# Reading a minibinder interface on a MazF family protein

The target is a MazF family transcriptional regulator from Pseudonocardiales, possibly a single domain of it: MRRGEVWRYRSVIEREGRSPLRLILSADSLIASSSVPTVYGAHFADTDPQSLVAVRVGEFGWANLVEIDRPLRSRLIERVGEATTVEMEQIDNALRATFEL

The starting binder has 77 residues: SIDELLKNDRVADLFEYLVERALLIFDLGGKPGKRAFRTPDGGVVEIDLSGVKLEDEDEVEKAVKKGVSKYLEEILN

The two are predicted to dock like this:
Amino acid sequence: MRRGEVWRYRSVIEREGRSPLRLILSADSLIASSSVPTVYGAHFADTDPQSLVAVRVGEFGWANLVEIDRPLRSRLIERVGEATTVEMEQIDNALRATFEL
Amino acid sequence: SIDELLKNDRVADLFEYLVERALLIFDLGGKPGKRAFRTPDGGVVEIDLSGVKLEDEDEVEKAVKKGVSKYLEEILN
């Protein structure tokens, strides 16, 4: 698991119209720490939220940076891909805008 | 029923949050017992994890479901 990867999350409740995917946002050094049972991740939307802080990531949908949570590592069950360098630059810009950095 | 209430997105969000918080207790080496969890909207839900095998996600989910059901019943009545 590395920053920028797209993982399938095993949600507690399966809901129609909700993407099970998460974009991993934690720094790689934090991900490597075995004592932390969670990572930071962004939810995906299947339709364009039309937001300055939503970024299209390949065919996975829109990473919505207003929807960041802390998924459990044990429920991130499958790596399905990763964002490109250009997409991660857009993610970084969206994060700066979200947090006014 | 609780299963019908879980079709409401806000109830489902609360349930998922509480299950994940309860499972985190096990990952951090905590003990089973009664736990009070603050909801995102400022309420408090008591979950009785006494005698629950915290490594068993189904048992945790059942205990949280009981707590959420009781909480919702109290605020609706």

The binder's second helix lies across a target loop bearing Val12, Ile13, Arg15 and Arg18, then continues past the target's Tyr9, Leu72 and Pro37. Its third helix reaches the target's Arg10 and Arg75.

All structures and binding effects here are computed, and none comes from experiment. Each mutant is built on the running best and compared with it, and its swaps are dropped unless it takes over. Swapped residues are always the binder's, and the partners they touch are the target's.

## Along the second helix

Glu20 hydrogen-bonds to the target's Tyr9 and rests against both that ring and Leu72. What happens with isoleucine in its place?

Prediction: The mutant underperforms in silico, and the model cannot place it reliably. Isoleucine has no polar tip to offer the tyrosine hydroxyl, which may be why.

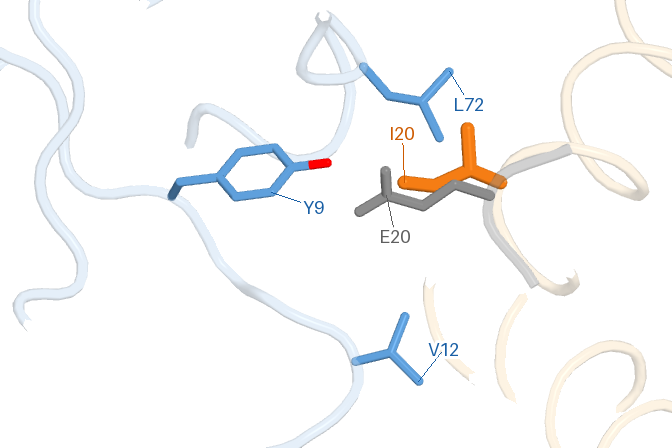
Isoleucine in place of Glu20 near target Tyr9, Val12 and Leu72, with the old side chain gray, the new one orange and target residues blue. Each close-up shows one of several predicted models, with close polar atoms joined by dashes; the description keeps to bonds found in a majority of the models.

Asp27 leans on the target's Pro37. How does glutamate fare there?

Prediction: It outperforms the start in silico and becomes the running best. Glu27 hydrogen-bonds to the target's Ser74, probably thanks to its extra methylene of reach.

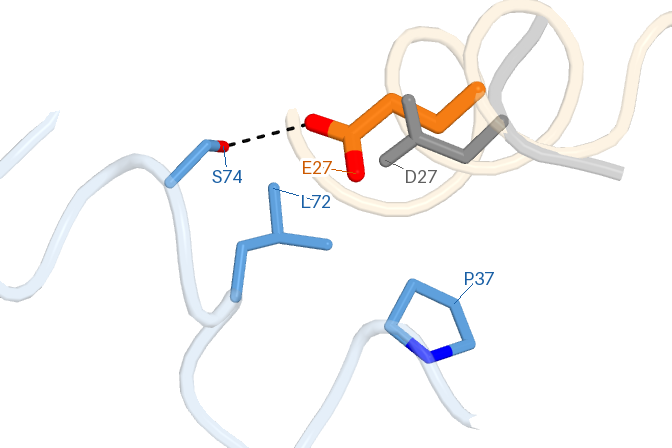
Glutamate in place of Asp27, with target Pro37, Leu72 and Ser74.

Asp9 holds the target's Arg15 by a salt bridge and a backbone hydrogen bond, while Leu24 touches Pro37 and Leu72. What of proline in place of Asp9 plus isoleucine in place of Leu24?

Prediction: Binding is predicted to be weaker. Pro9 only grazes Arg15, and Ile24 trades Pro37 for Thr38. The binder's Ala12 loses Arg15, and the Arg18 salt bridge passes from Asp13 to Glu16. A loosened grip on Arg15 is plausible, but either swap could be responsible.

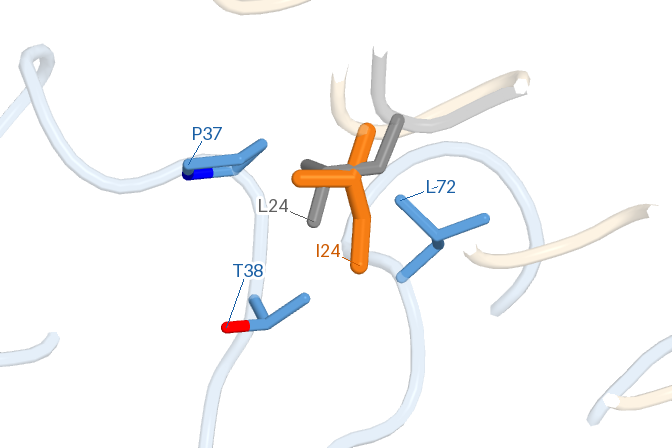
Isoleucine in place of Leu24, with target Pro37, Thr38 and Leu72.

Ala12 sits against the target's Arg15. What does glutamate do here?

Prediction: By the model, this mutant is far less likely to bind, and its placement is uncertain. Despite the complementary charge, there may be room only for a small side chain.

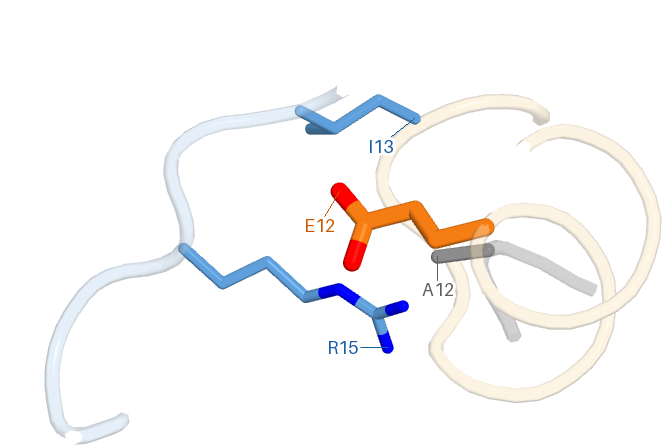
Glutamate in place of Ala12, with target Ile13 and Arg15.

Asp13 forms salt bridges with the target's Arg15 and Arg18. What follows from leucine in its place?

Prediction: The mutant underperforms badly in silico, with no dependable bound structure. Leucine cannot pair with either arginine, a likely cause.

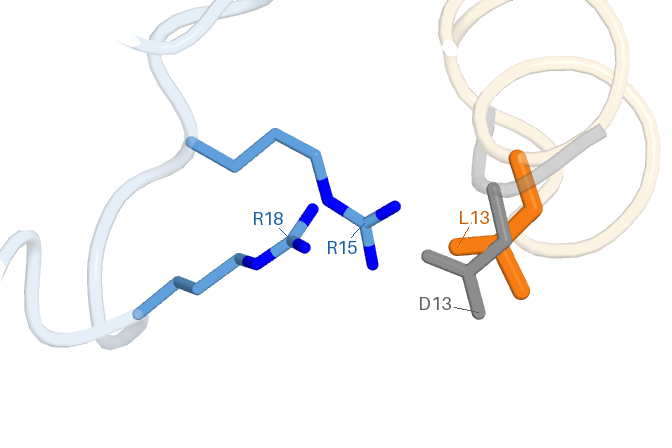
Leucine in place of Asp13, with target Arg15 and Arg18.

## The third helix and the Val12 loop

Glu61, on the third helix, just brushes the target's Val12. How does tyrosine compare?

Prediction: Tighter binding is predicted, and Tyr61 joins the running best. It lies against Val12 and hydrogen-bonds to the target's Arg75. A ring tipped with a hydroxyl seems to suit this mixed nonpolar and charged surface.

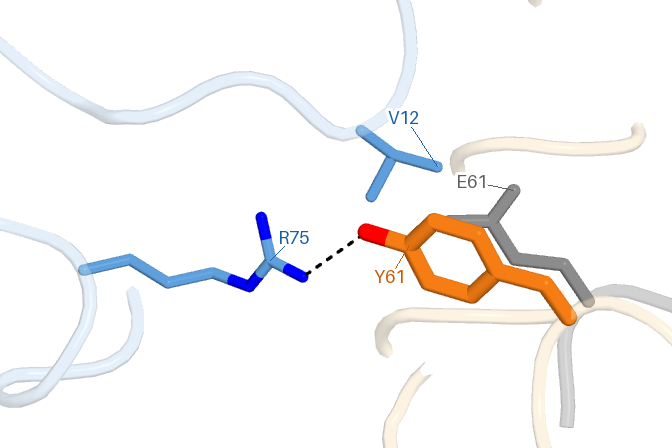
Tyrosine in place of Glu61, with target Val12 and Arg75.

Glu16 touches the target's Val12 and Ile13, hydrogen-bonds to the Ile13 backbone and pairs with Arg15. What happens with aspartate?

Prediction: The mutant is much less likely to bind, by the model, which finds no trustworthy arrangement. The charge is unchanged, so the shorter chain probably fails to span these partners.

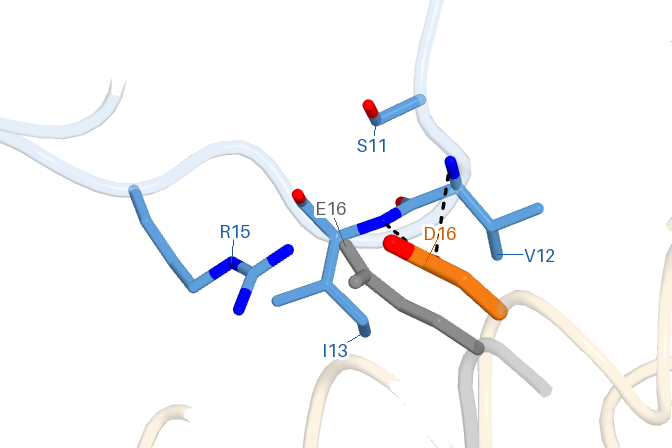
Aspartate in place of Glu16, with target Ser11, Val12, Ile13 and Arg15.

Val19 contacts the target's Val12, and Glu57 bridges to Arg10 and Arg75. What if glutamine replaces both?

Prediction: Predicted binding is far weaker, and the complex is uncertain. One swap makes a nonpolar contact polar and the other removes a charge, so their effects cannot be separated.

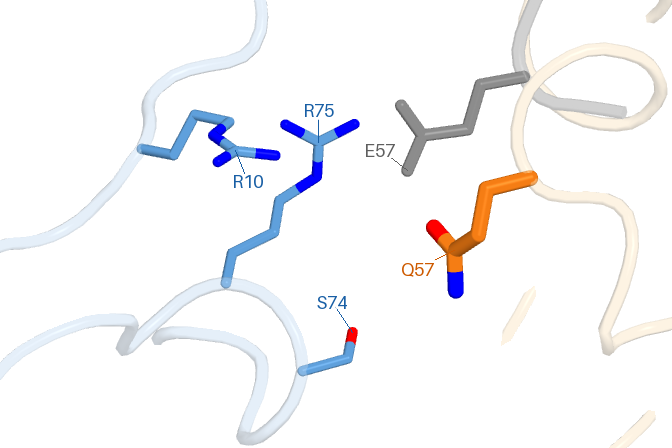
Glutamine in place of Glu57, with target Arg10, Ser74 and Arg75.

## Around the target's Leu72 and Ile13

Leu23 rests on the target's Leu72. How does glutamine fare in its place?

Prediction: It outperforms in silico and enters the running best. Gln23 keeps Leu72 and hydrogen-bonds to Ser74 and Arg75, suggesting that this spot rewards a long stem with a polar end. The binder's Glu20 gains contact with Leu72, and Tyr61 shifts its hydrogen bond from Arg75 to the Val12 backbone.

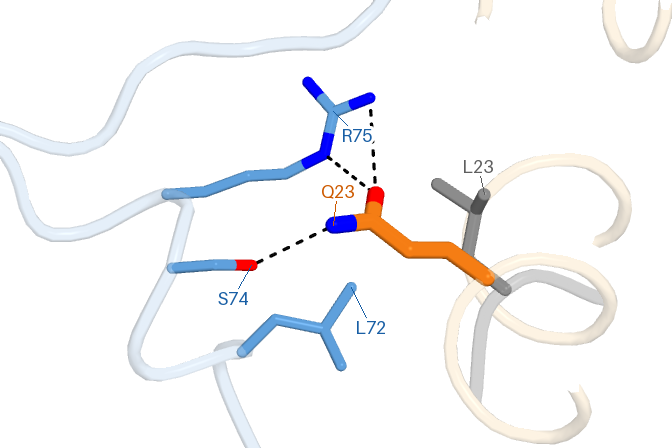
Glutamine in place of Leu23, with target Leu72, Ser74 and Arg75.

Phe15 covers the target's Val12 and Ile13, while Glu27 touches Pro37 and bonds to Ser74. What of serine in place of Phe15 with arginine in place of Glu27?

Prediction: The pair falls far short in silico and cannot be positioned with confidence. Losing the ring could matter, as could bringing positive charge to an arginine-rich surface.

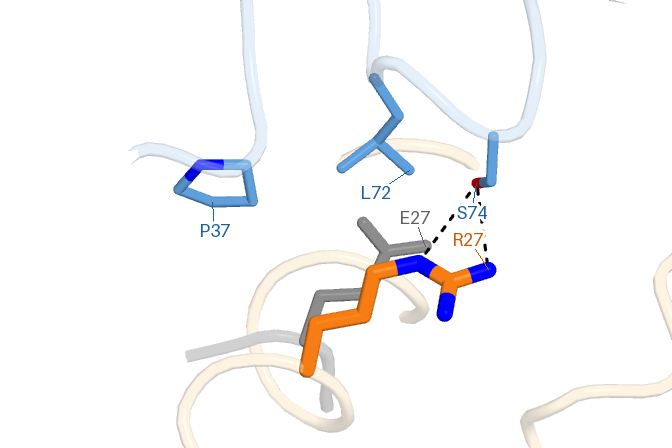
Arginine in place of Glu27, with target Pro37, Leu72 and Ser74.

Phe15 again starts against the target's Val12 and Ile13, and Gly33, in a loop, has no steady partner. What about tyrosine in place of Phe15 with glutamate in place of Gly33?

Prediction: The model rates this mutant more likely to bind, and both swaps carry forward. Tyr15 keeps the same partners, Glu33 finds no lasting one, and the binder's Tyr61 returns its hydrogen bond to Arg75. These contacts do not clearly explain the gain.

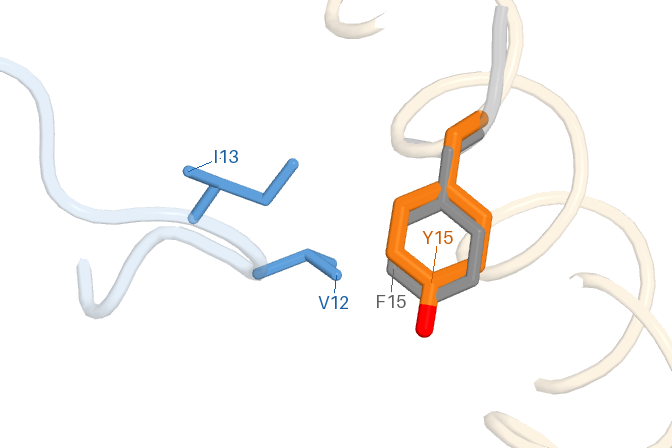
Tyrosine in place of Phe15, with target Val12 and Ile13.

Leu6, on the first helix, grazes the target's Ile13, while Tyr61 touches Val12 and bonds to Arg75. What follows from isoleucine in place of Leu6 and tryptophan in place of Tyr61?

Prediction: The mutant is predicted to bind far more weakly. Both new residues touch Ile13, and Trp61 keeps Val12 but not the Arg75 bond. The binder's Tyr15 loses Val12 and Ile13, and Glu20 loses Leu72, so the newcomers may crowd out existing contacts.

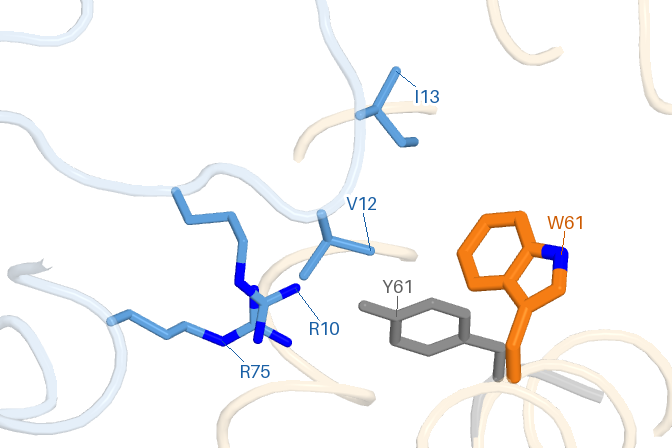
Tryptophan in place of Tyr61, with target Arg10, Val12, Ile13 and Arg75.

Tyr15 lies over the target's Val12 and Ile13, and Leu24 meets Pro37 and Leu72. How does tryptophan in place of Tyr15 fare alongside glycine in place of Leu24?

Prediction: It underperforms heavily in silico, without a reliable complex. The larger ring may not fit, or glycine may leave a gap and loosen the helix.

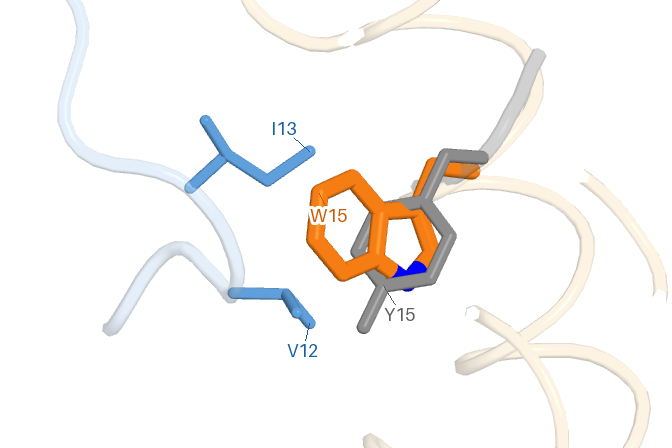
Tryptophan in place of Tyr15, with target Val12 and Ile13.

## The middle of the second helix and its neighbors

Glu20 bonds to the target's Tyr9 and lies against it and Leu72. What does aspartate do here?

Prediction: Much weaker binding is expected. Asp20 only skims Tyr9, Arg70 and Leu72, and the binder's Gln23 loses its Ser74 bond. Charge without reach appears insufficient.

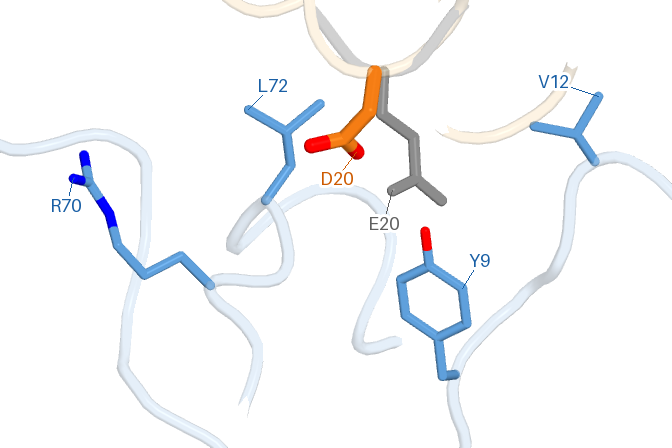
Aspartate in place of Glu20, with target Tyr9, Val12, Arg70 and Leu72.

Asp13 pairs with the target's Arg15 and Arg18, while Gln23 touches Leu72 and bonds to Ser74 and Arg75. What of tryptophan in place of Asp13 plus histidine in place of Gln23?

Prediction: Binding becomes far less likely, by the model, and no placement is convincing. Removing the acid at 13 could suffice, as the leucine mutant suggests, leaving histidine's effect unknown.

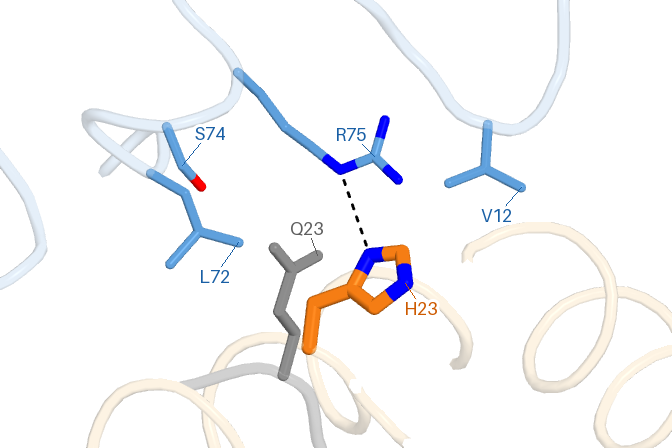
Histidine in place of Gln23, with target Val12, Leu72, Ser74 and Arg75.

Glu16 engages the target's Val12, Ile13 and Arg15, and Gln23 engages Leu72, Ser74 and Arg75. What happens with isoleucine in place of Glu16 and aspartate in place of Gln23?

Prediction: This mutant underperforms in silico. Ile16 retains only the nonpolar contacts. Asp23 keeps Leu72 and forms a salt bridge with Arg75 but misses Ser74, and the binder's Asp13 loses Arg18. The lost polar contacts probably outweigh the new bridge.

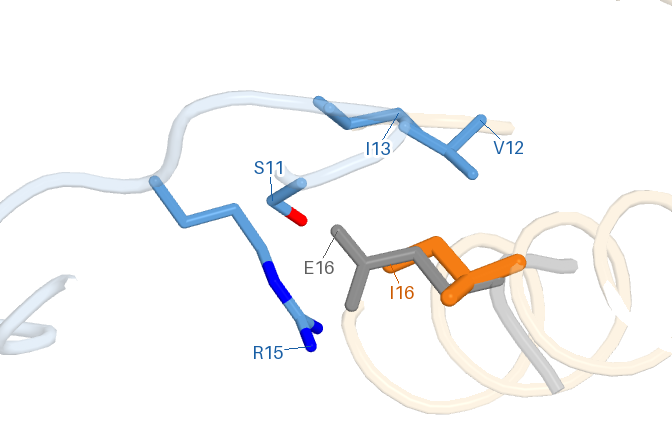
Isoleucine in place of Glu16, with target Ser11, Val12, Ile13 and Arg15.

Glu20 still bonds to the target's Tyr9 and touches Leu72. How does serine compare?

Prediction: Serine is predicted to bind more weakly. It hardly reaches either partner. The binder's Glu16 turns to Tyr9 and Ser11, giving up its Ile13 packing and Arg15 bridge, while Gln23 loses Leu72 and Leu6 gains Ile13. All three replacements suggest that position 20 needs both length and a polar tip.

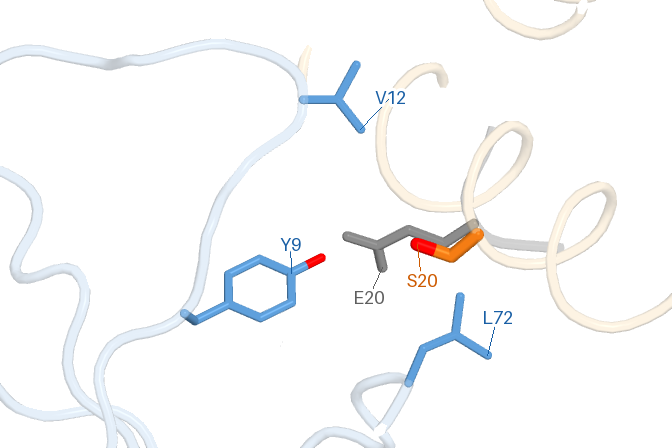
Serine in place of Glu20, with target Tyr9, Val12 and Leu72.

Leu24 touches the target's Pro37 and Leu72, while Leu54, in a loop, has no lasting contact. What about glutamate in place of Leu24 with proline in place of Leu54?

Prediction: The pair outperforms in silico and becomes the running best. Glu24 rests on Thr38 and forms a salt bridge with Arg70. The binder's Arg21 bonds to the Arg70 backbone, though Gln23 loses Ser74. Engaging Arg70 is a plausible reason, but Pro54, still without a steady partner, could help by stiffening its loop.

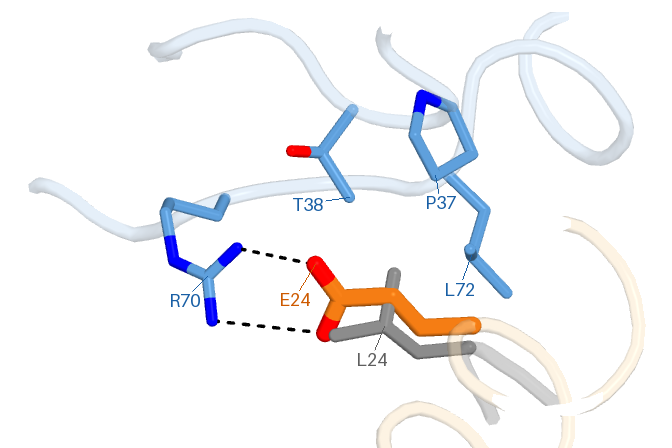
Glutamate in place of Leu24, with target Pro37, Thr38, Arg70 and Leu72.

Asp13 bridges the target's Arg15 and Arg18, while Gln23 touches Leu72 and bonds to Arg75. What follows from glutamate in place of Asp13 and asparagine in place of Gln23?

Prediction: Far weaker binding is predicted. Asn23 keeps both partners, but Glu13 pairs only with Arg15. The binder's Glu16 loses its Ile13 packing and Arg15 bridge, while gaining a bond to the Val12 backbone. The longer acid may upset this network, though neither swap is tested alone.

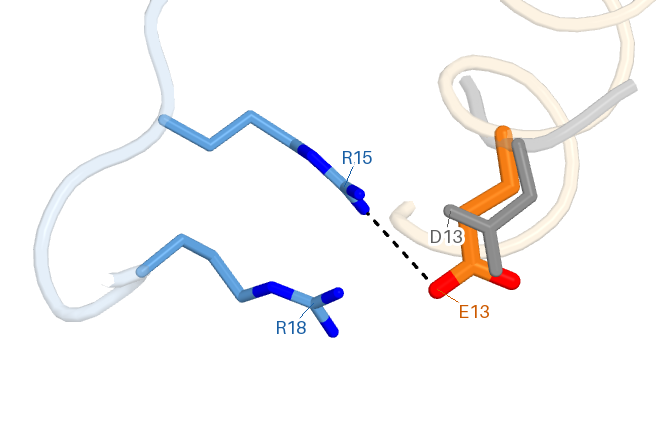
Glutamate in place of Asp13, with target Arg15 and Arg18.

## What the target wants

The overall best carries Tyr15, Gln23, Glu24, Glu27, Glu33, Pro54 and Tyr61. It far outperforms the start in silico, with a confidently modelled interface.

Its sequence is: SIDELLKNDRVADLYEYLVERAQEIFELGGKPEKRAFRTPDGGVVEIDLSGVKPEDEDEVYKAVKKGVSKYLEEILN

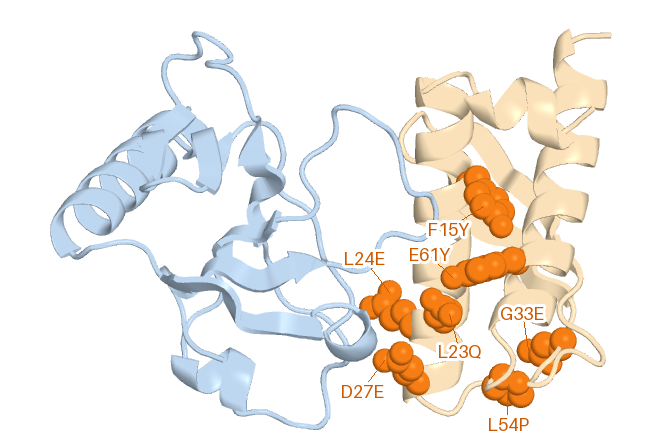
The final complex, with the target pale blue, the binder pale orange and side chains that differ from the start as orange spheres.

The predictions favor acids matched in length to the target's arginines: binder Asp9 and Asp13 for Arg15 and Arg18, Glu16 for Arg15, Glu24 for Arg70, and Glu57 for Arg10 and Arg75. They also favor long polar side chains along the second helix, with Glu20 reaching the target's Tyr9, Gln23 its Arg75 and Glu27 its Ser74.

Nonpolar contact comes from binder Tyr15, Val19 and Tyr61 around the target's Val12, and Leu28 at its Pro37. The model argues against enlarging the binder's Ala12, shortening Glu16 or Glu20, and removing the charge of Asp13. Tryptophan at 15 or 61 and arginine at 27 also look unpromising, though each appears only alongside another swap.